# Mutating a minibinder against a Mor transcription activator domain

The site on this target, a Mor transcription activator domain-containing protein from Eubacteriales, poses a mixed chemical problem. A short strand offers backbone groups that need hydrogen-bond partners, nonpolar side chains need cover from water, and charged residues lie on the surrounding helices. The 84-residue minibinder meets these with a strand and three helices.

Target sequence: MLITAEKREGLAEIYNQLVDLVGIENTEEIYKNLKGQQITFPMRLYRTDYISKKVNEQYDGKNLKALAREYGYTERHLRNLLNKRQN

Starting binder: SPPVTVRVERPSARLLRGLLGALRGEPEGHMTFAHEARRLARAEAGLPEETEEEADSPDAEFTVTASFDDEGTLWLVVIPADAQ

Folding the sequences together gives this model.
């Protein structure tokens, strides 16, 4: 559903707040996914055993920051995973 | 631990961008969403703010259920894995 200026006048207050915060296109995406339903997110996008394996395979001593960004972990957390799995 | 329900009347841009990233499967957004949801749940339960170390490695894993109610309000239910 495309939100126009005219239709903004009729939106429930929370959706106008969303448009102000993240813009029209992002608000439409959020609304489309959550209207009339519930979505349950796991704490992490990837399983920890998978990340442990991939980070150990891909770590080269210099790329911890890049790996943290790629997998959605902090550098501290990845360093902890590297220490546990290498032992 | 029991699930914690948060009624989010005024979501922050950080929470919403995190939610959007989680919906899109973007790792940084997903992490941000989970961390923000947990922070809000702890505040709702009257618990102190976590240190960065504690937030990185919570004592129990959890899930977050997101929905809008009939009035358009965002609700988050943060469910510890040991509540199952």
């Amino acid at each position: 559903m495309l939100i126009t200026a005219e239709k903004r006048e009729g939106l429930a207050e929370i959706y106008n707040q969303l448009v102000d915060l993240v813009g029209i296109e992002n608000t439409e995406e959020i609304y489309k996914n959550l209207k009339g339903q519930q979505i349950t997110f796991p704490m992490r996008l990837y399983r920890t055993d998978y990340i442990s394996k991939k980070v150990n395979e891909q770590y080269d001593g210099k790329n911890l920051k890049a790996l943290a960004r790629e997998y959605g972990y902090t550098e501290r957390h990845l360093r902890n995973l590297l220490n546990k799995r290498q032992n | 631990s029991p699930p914690v329900t948060v009624r989010v009347e005024r979501p922050s841009a950080r929470l919403l961008r995190g939610l959007l990233g989680a919906l899109r499967g973007e790792p940084e957004g997903h992490m941000t969403f989970a961390h923000e949801a947990r922070r809000l749940a702890r505040a709702e339960a009257g618990l102190p703010e976590e240190t960065e170390e504690e937030a990185d490695s919570p004592d129990a894993e959890f899930t977050v259920t997101a929905s809008f109610d009939d009035e358009g309000t965002l609700w988050l239910v943060v469910i510890p894995a040991d509540a199952q």

All structures and binding outcomes here are computed predictions, with nothing measured.

In the starting model, the binder's second strand pairs with the backbone of target Ile39, Phe41 and Met43. Its first and second helices gather around target Phe41, and its third reaches target Thr74 and Arg76. Each candidate is made from, and compared with, the reference: the best design up to that point. Mutations always refer to the binder.

## 1. F33L

Following F33L, the target is predicted to be bound worse than by the reference. Binder Phe33, in the second helix, rests against target Phe41. Leucine keeps the nonpolar character but gives up the ring, which may matter here. The candidate has no reliable placement from which to check, and the reference stands.

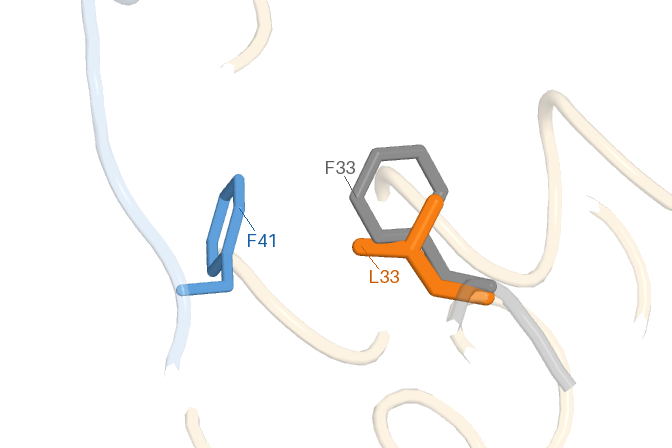
F33L beside target Phe41, with the old side chain gray, the new one orange and target residues blue. The close-ups each come from a single predicted structure, whose polar contacts are dashed; the description keeps to bonds found in a majority of the models.

## 2. M31F+E52K+E61D

Predicted affinity decreases with M31F+E52K+E61D. In the reference, binder Met31 lies against target Gly72 and Tyr73, binder Glu52 grazes target Arg76, and binder Glu61 touches target Met43. A rigid ring, a positive charge near arginine and a shorter acid could each be unfavorable. With the new arrangement uncertain, the causes cannot be separated, and all three are dropped.

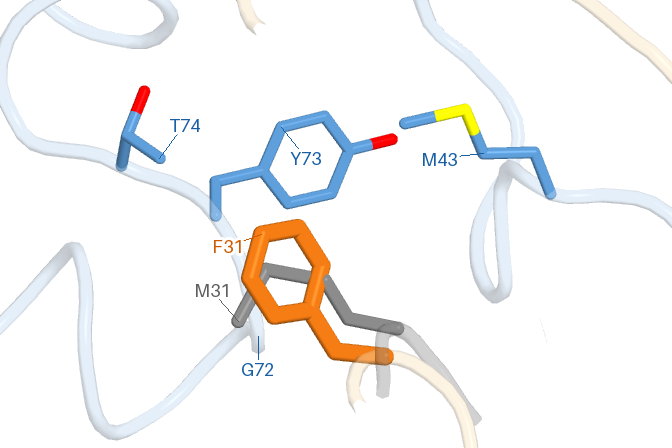
M31F with target Met43, Gly72, Tyr73 and Thr74.

## 3. P27E

Under P27E, the modelled interface becomes weaker. Binder Pro27, early in the second helix, nestles against target Leu45, Glu70 and Tyr71. Glutamate would replace a compact nonpolar ring with a negative charge near a target acid. That is a plausible cost, though the model settles on no clear complex. Proline stays.

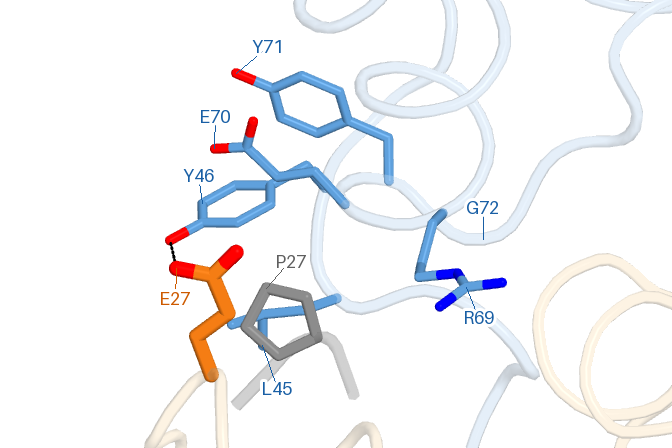
P27E with target Leu45, Arg69, Glu70 and Tyr71.

## 4. A66Q

A66Q greatly reduces predicted binding. Binder Ala66, in the pairing strand, makes a backbone hydrogen bond with target Ile39. Glutamine has the same backbone groups, so the likelier difficulty is fitting a long polar side chain into nonpolar surroundings. Its own contacts cannot be established, and alanine is kept.

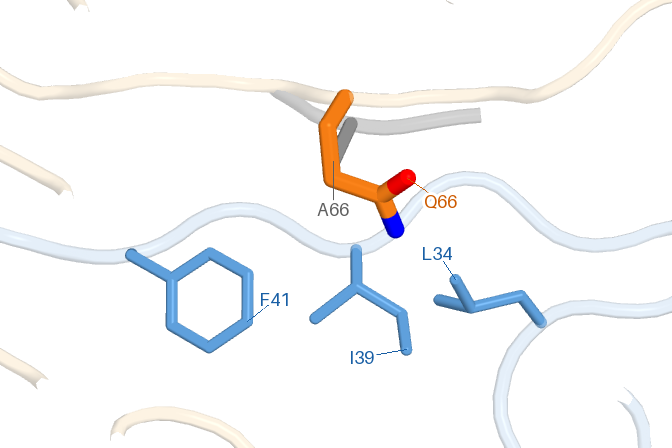
A66Q with target Leu34, Ile39 and Phe41.

## 5. L20H

Think of L20H as a predicted downgrade to binding. Binder Leu20, on the first helix, leans on target Asn26 and Glu29. Polar neighbors need not call for a polar partner, since their carbon atoms also offer a surface, which leucine may fit better than a flat imidazole. No dependable complex emerges, and the reference is unchanged.

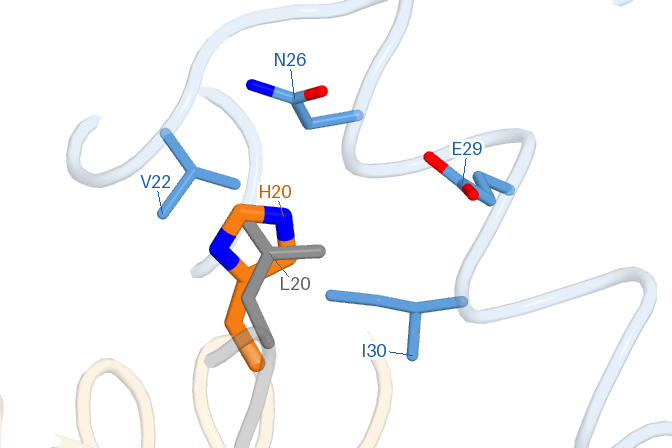
L20H with target Val22, Asn26, Glu29 and Ile30.

## 6. L20R+R24Y+H30V

Following L20R+R24Y+H30V, the target is expected to be bound far worse. Besides replacing Leu20, this removes binder Arg24, which hydrogen-bonds to target Asn26 and forms a salt bridge with target Glu29. It also removes binder His30, which contacts target Phe41, Pro42, Arg44 and Leu45 and hydrogen-bonds to the Pro42 backbone. Tyrosine lacks the charge, and valine's side chain cannot hydrogen-bond. The candidate cannot be positioned reliably, and is set aside with no single mutation to blame.

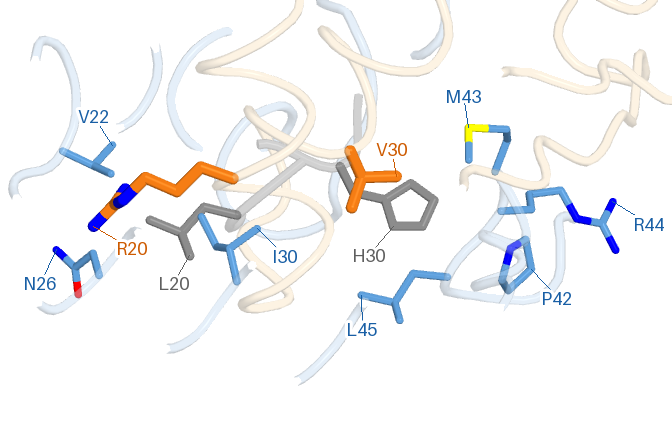
H30V and L20R with target Asn26, Ile30, Pro42, Arg44 and Leu45.

## 7. L19K

Computed affinity falls sharply with L19K. Binder Leu19 is one of the first-helix residues covering target Phe41. Lysine would bring a charge into this nonpolar cluster, where shedding its water is probably costly. The resulting geometry is unresolved, and leucine remains.

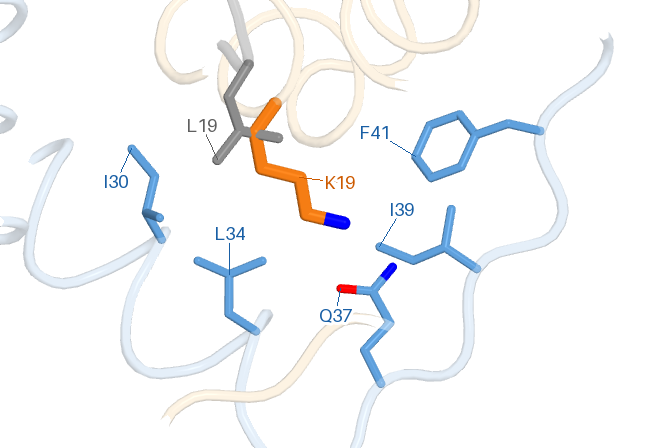
L19K with target Ile30, Leu34, Ile39 and Phe41.

## 8. G25L

Under G25L, the interface is predicted to become stronger. Binder Gly25, in the loop between the first two helices, only brushes target Leu45. Leucine supplies a side chain that settles against it, and the gain probably comes from covering that nonpolar surface. This candidate becomes the reference.

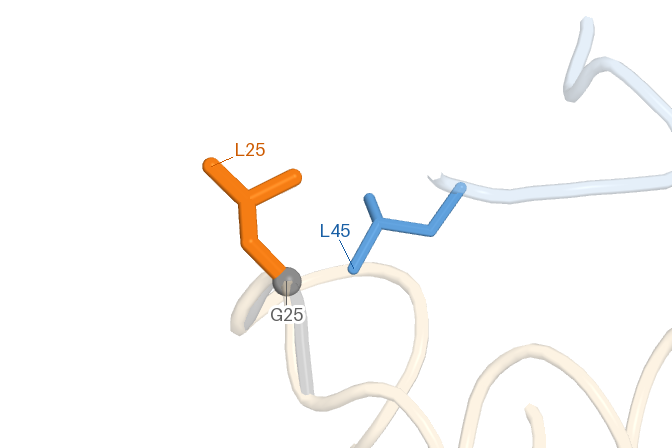
G25L beside target Leu45.

## 9. L16M

The L16M variant reduces predicted binding. Binder Leu16, on the first helix, touches target Leu18, Leu21 and Val22, whereas methionine keeps only Leu18. Contacts also disappear between binder Leu23 and target Ile30, and between binder Thr63 and target Thr40. The longer, unbranched chain seems to seat less well despite being nonpolar, and is not retained.

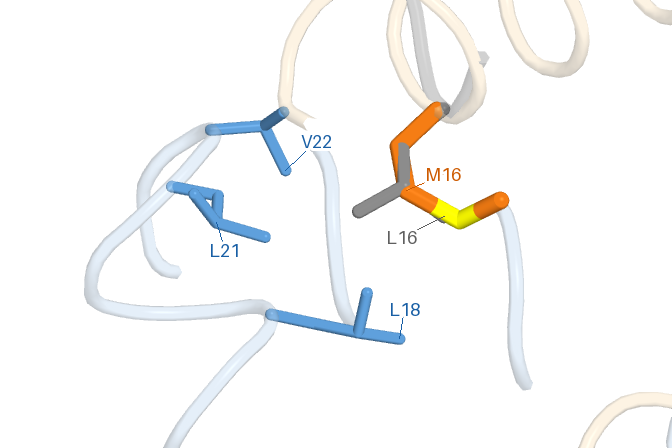
L16M with target Leu18, Leu21 and Val22.

## 10. F33L

Think of F33L, now on the Leu25 background, as roughly neutral for predicted binding. Binder Leu33 touches target Phe41 as phenylalanine does. Binder His30 loses its contact with target Phe41 and its hydrogen bond to the target Pro42 backbone. Meanwhile, binder Glu52 gains a salt bridge with target Arg76, and binder Asp56 a contact with target His77.

These changes may offset each other, but they do not explain why the same mutation fares worse in candidate 1. The ring's value appears to depend on context. With no gain, Phe33 stays.

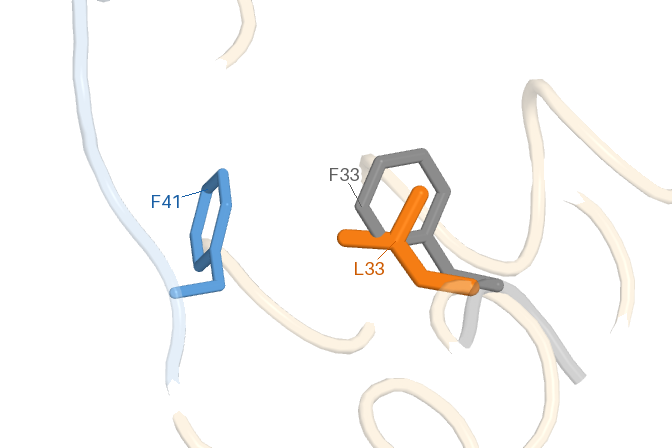
F33L with target Phe41.

## 11. S12K

Following S12K, the target is predicted to be bound much worse than by the reference. Binder Ser12, in the loop leading into the first helix, has only glancing contact with target Leu21, too little to explain the result. Serine may help start the helix, but that is conjecture, and the candidate's placement is uncertain. Serine is kept.

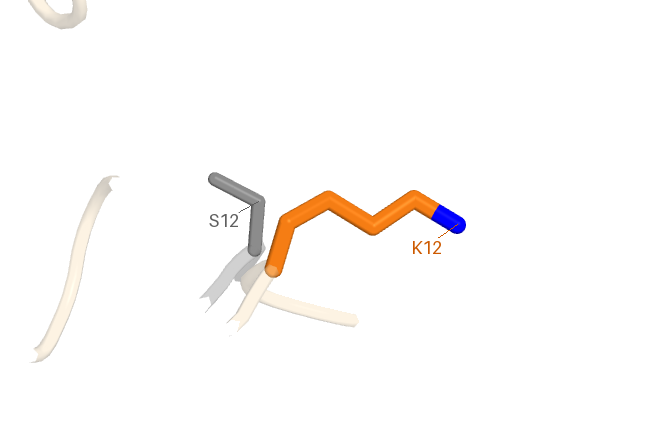
S12K, with no target residue close enough to be drawn.

## 12. F68L

Modelled affinity increases with F68L. Binder Phe68, in the pairing strand, contacts target Leu18, Ile30 and Leu34, while leucine contacts target Tyr31 and Leu34. Target Ile30 also exchanges partners, losing binder Leu23 and gaining binder Leu19. The smaller side chain may let this nonpolar cluster settle more comfortably. Leu68 joins Leu25 in the new reference.

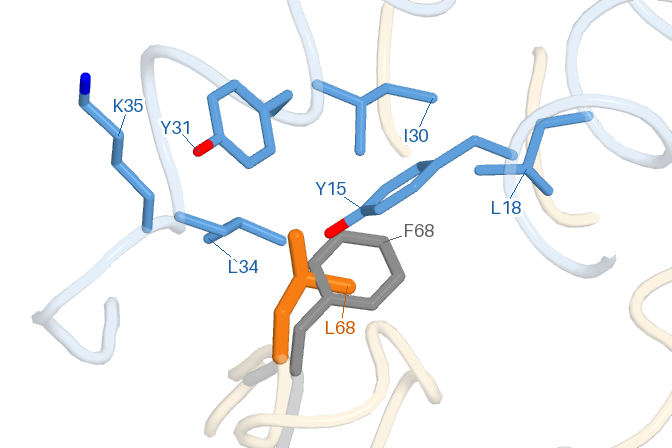
F68L with target Tyr15, Leu18, Ile30, Tyr31 and Leu34.

## 13. R17P+D56Y+L68V

Under R17P+D56Y+L68V, the predicted interface becomes far weaker. Binder Arg17 hydrogen-bonds to the backbone of target Leu21, binder Asp56 hydrogen-bonds to target Thr74, and binder Leu68 touches target Tyr31 and Leu34. Proline could disrupt the first helix, tyrosine replaces a small acid with a bulky ring, and valine has less reach. There is no trustworthy complex to distinguish these effects, and none of the three is kept.

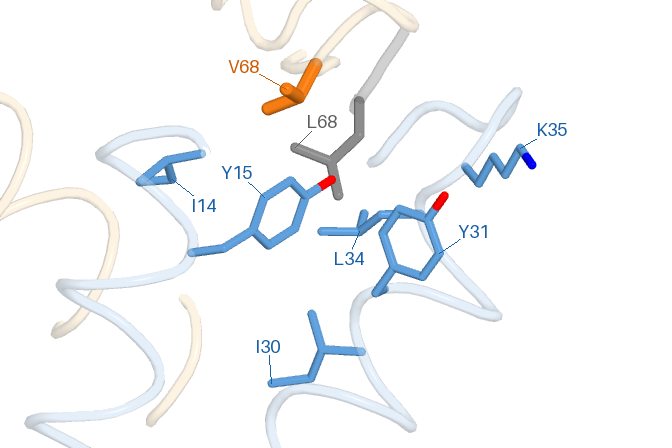
L68V with target Tyr15, Ile30, Tyr31 and Leu34.

## 14. L16A+A34M+F62Y

L16A+A34M+F62Y improves predicted binding. In this reference, binder Leu16 touches target Leu18, Leu21, Val22 and Ile30, and alanine retains only Leu21. Binder Ala34, in the second helix, just reaches target Met43, whereas methionine lies against both Met43 and Phe41. Binder Tyr62 preserves phenylalanine's contact and backbone hydrogen bond with target Met43.

Elsewhere, binder Pro11 gains contacts with target Ile14, Gln17 and Leu21. Binder Leu19 and Leu20 lose target Ile30, and binder Ala66 loses target Leu34. Alanine may make room for the Pro11 loop while methionine fills a gap, but no mutation is isolated. All three pass into the new reference.

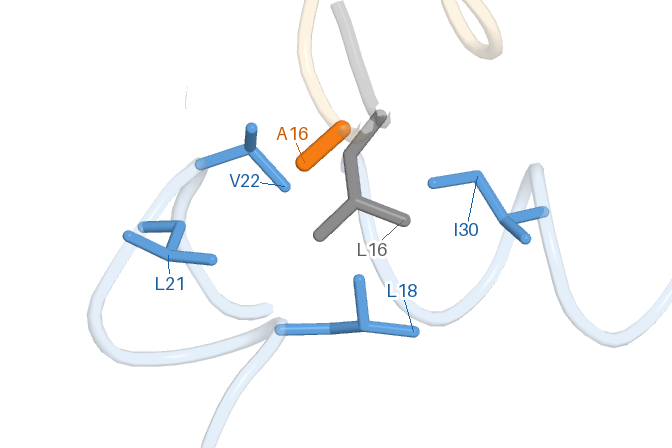
L16A with target Leu18, Leu21, Val22 and Ile30.

## 15. A16Q

Think of A16Q as a large predicted downgrade. Binder Ala16 sits against target Leu21 on a nonpolar patch. Glutamine adds length and an amide that may find no hydrogen-bond partner there, though its contacts cannot be assigned. Given the methionine result too, this position seems ill suited to long, flexible chains. Alanine stays.

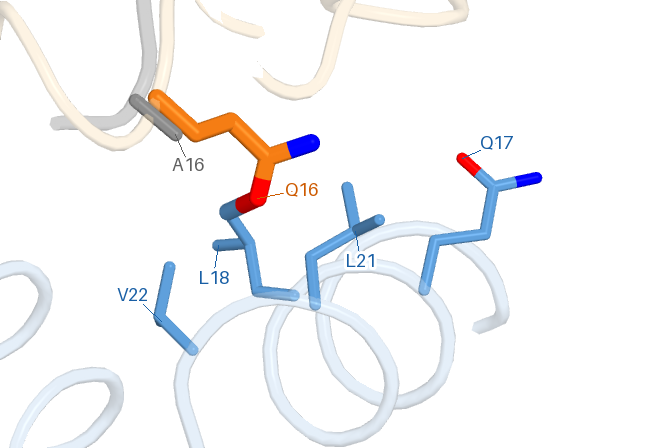
A16Q with target Gln17, Leu18, Leu21 and Val22.

## 16. A16P

Following A16P, the target is expected to be bound far worse. Proline is compact and nonpolar, so it might seem able to replace binder Ala16 against target Leu21. However, it lacks a backbone NH and restricts the chain, which could distort the first helix. The model finds no convincing placement, and the reference holds.

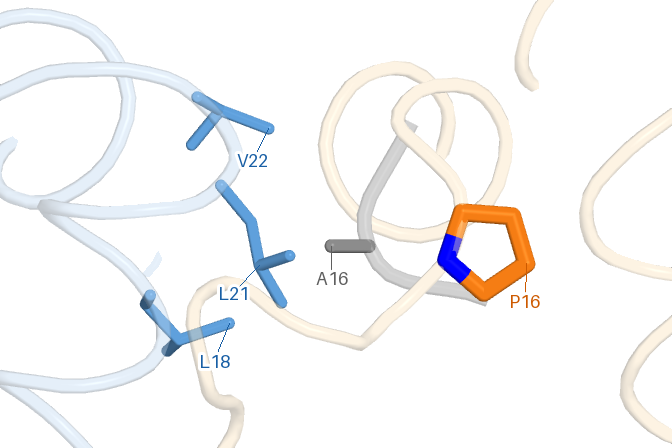
A16P laid onto the earlier design's pose, with target Leu18, Leu21 and Val22.

## 17. Y62L

Predicted affinity decreases with Y62L. Like binder Tyr62, leucine touches target Met43 and keeps the backbone hydrogen bond to it. The losses lie in the binder's third helix: Glu52 leaves target Thr74, and Asp56 loses hydrogen bonds to target His77 and the Thr74 backbone. An aromatic ring at position 62 may help hold that helix in place. Tyrosine is retained.

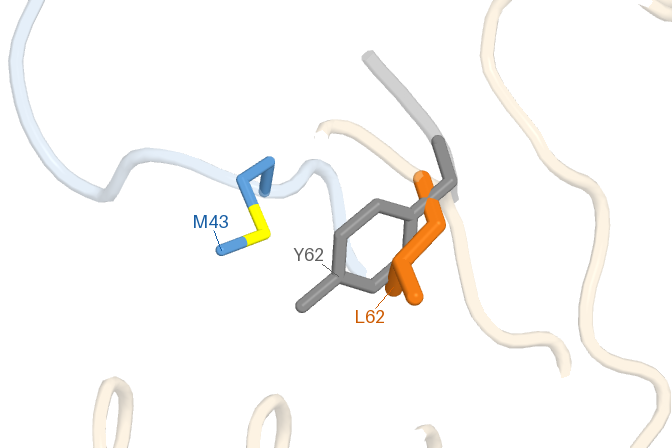
Y62L beside target Met43.

## 18. L19N

Under L19N, the modelled interface becomes much weaker. Asparagine is close to leucine in size, but offers a polar amide where binder Leu19 meets target Phe41. Its placement is unclear and the mutation is dropped. Together with L19K, the result suggests that even an uncharged polar group is costly here.

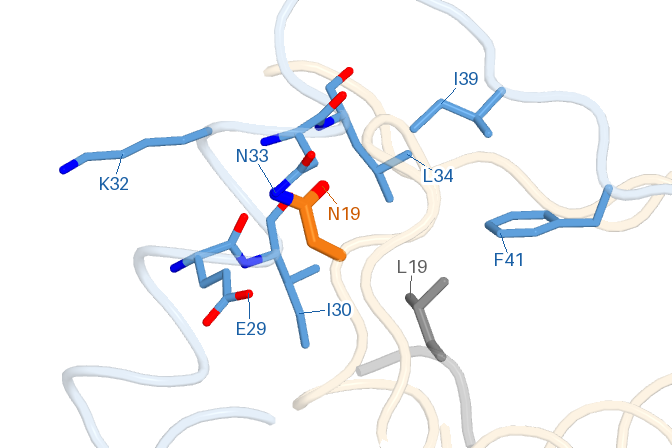
L19N laid onto the earlier design's pose, with target Ile30, Leu34, Ile39 and Phe41.

## The resulting design

The best design is candidate 14, which carries L16A+G25L+A34M+F62Y+F68L. It is predicted to bind far better than the starting design, and its interface is modelled with confidence.

Final binder: SPPVTVRVERPSARLARGLLGALRLEPEGHMTFMHEARRLARAEAGLPEETEEEADSPDAEYTVTASLDDEGTLWLVVIPADAQ

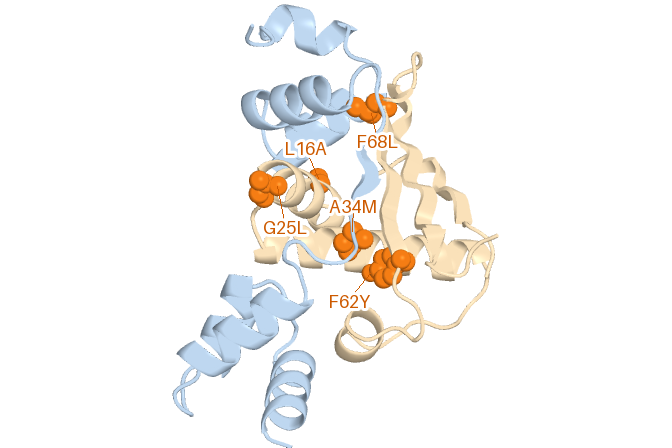
The final complex, with the target pale blue, the binder pale orange and the side chains that differ from the start as orange spheres.

## What this target wants

The predictions favor a paired strand surrounded by well-fitted nonpolar side chains. Binder Tyr62, Val64 and Ala66 hydrogen-bond through their backbones to target Met43, Phe41 and Ile39, respectively. Along this strand, an aromatic ring is preferred at 62, alanine over glutamine at 66, and leucine over phenylalanine at 68.

Target Phe41 is covered by binder Leu19, Ala22, Leu23, His30, Phe33 and Met34. The models favor keeping position 19 nonpolar, while 33 tolerates leucine in one background. Binder Leu25 and Pro27 cover target Leu45, and leucine outperforms histidine at binder position 20. At binder position 16, alanine accompanies a close approach of the Pro11 loop, though its benefit is seen only alongside Met34 and Tyr62.

Around this core, the final model has salt bridges from binder Arg24, Glu28 and Asp56 to target Glu29, Arg69 and Arg44, respectively, plus hydrogen bonds from binder His30 to the target backbone. None of these is tested alone.

For the binder, the predictions advise against lysine at 12, methionine, glutamine or proline at 16, polar or charged groups at 19, glutamate at 27, and a long polar side chain at 66.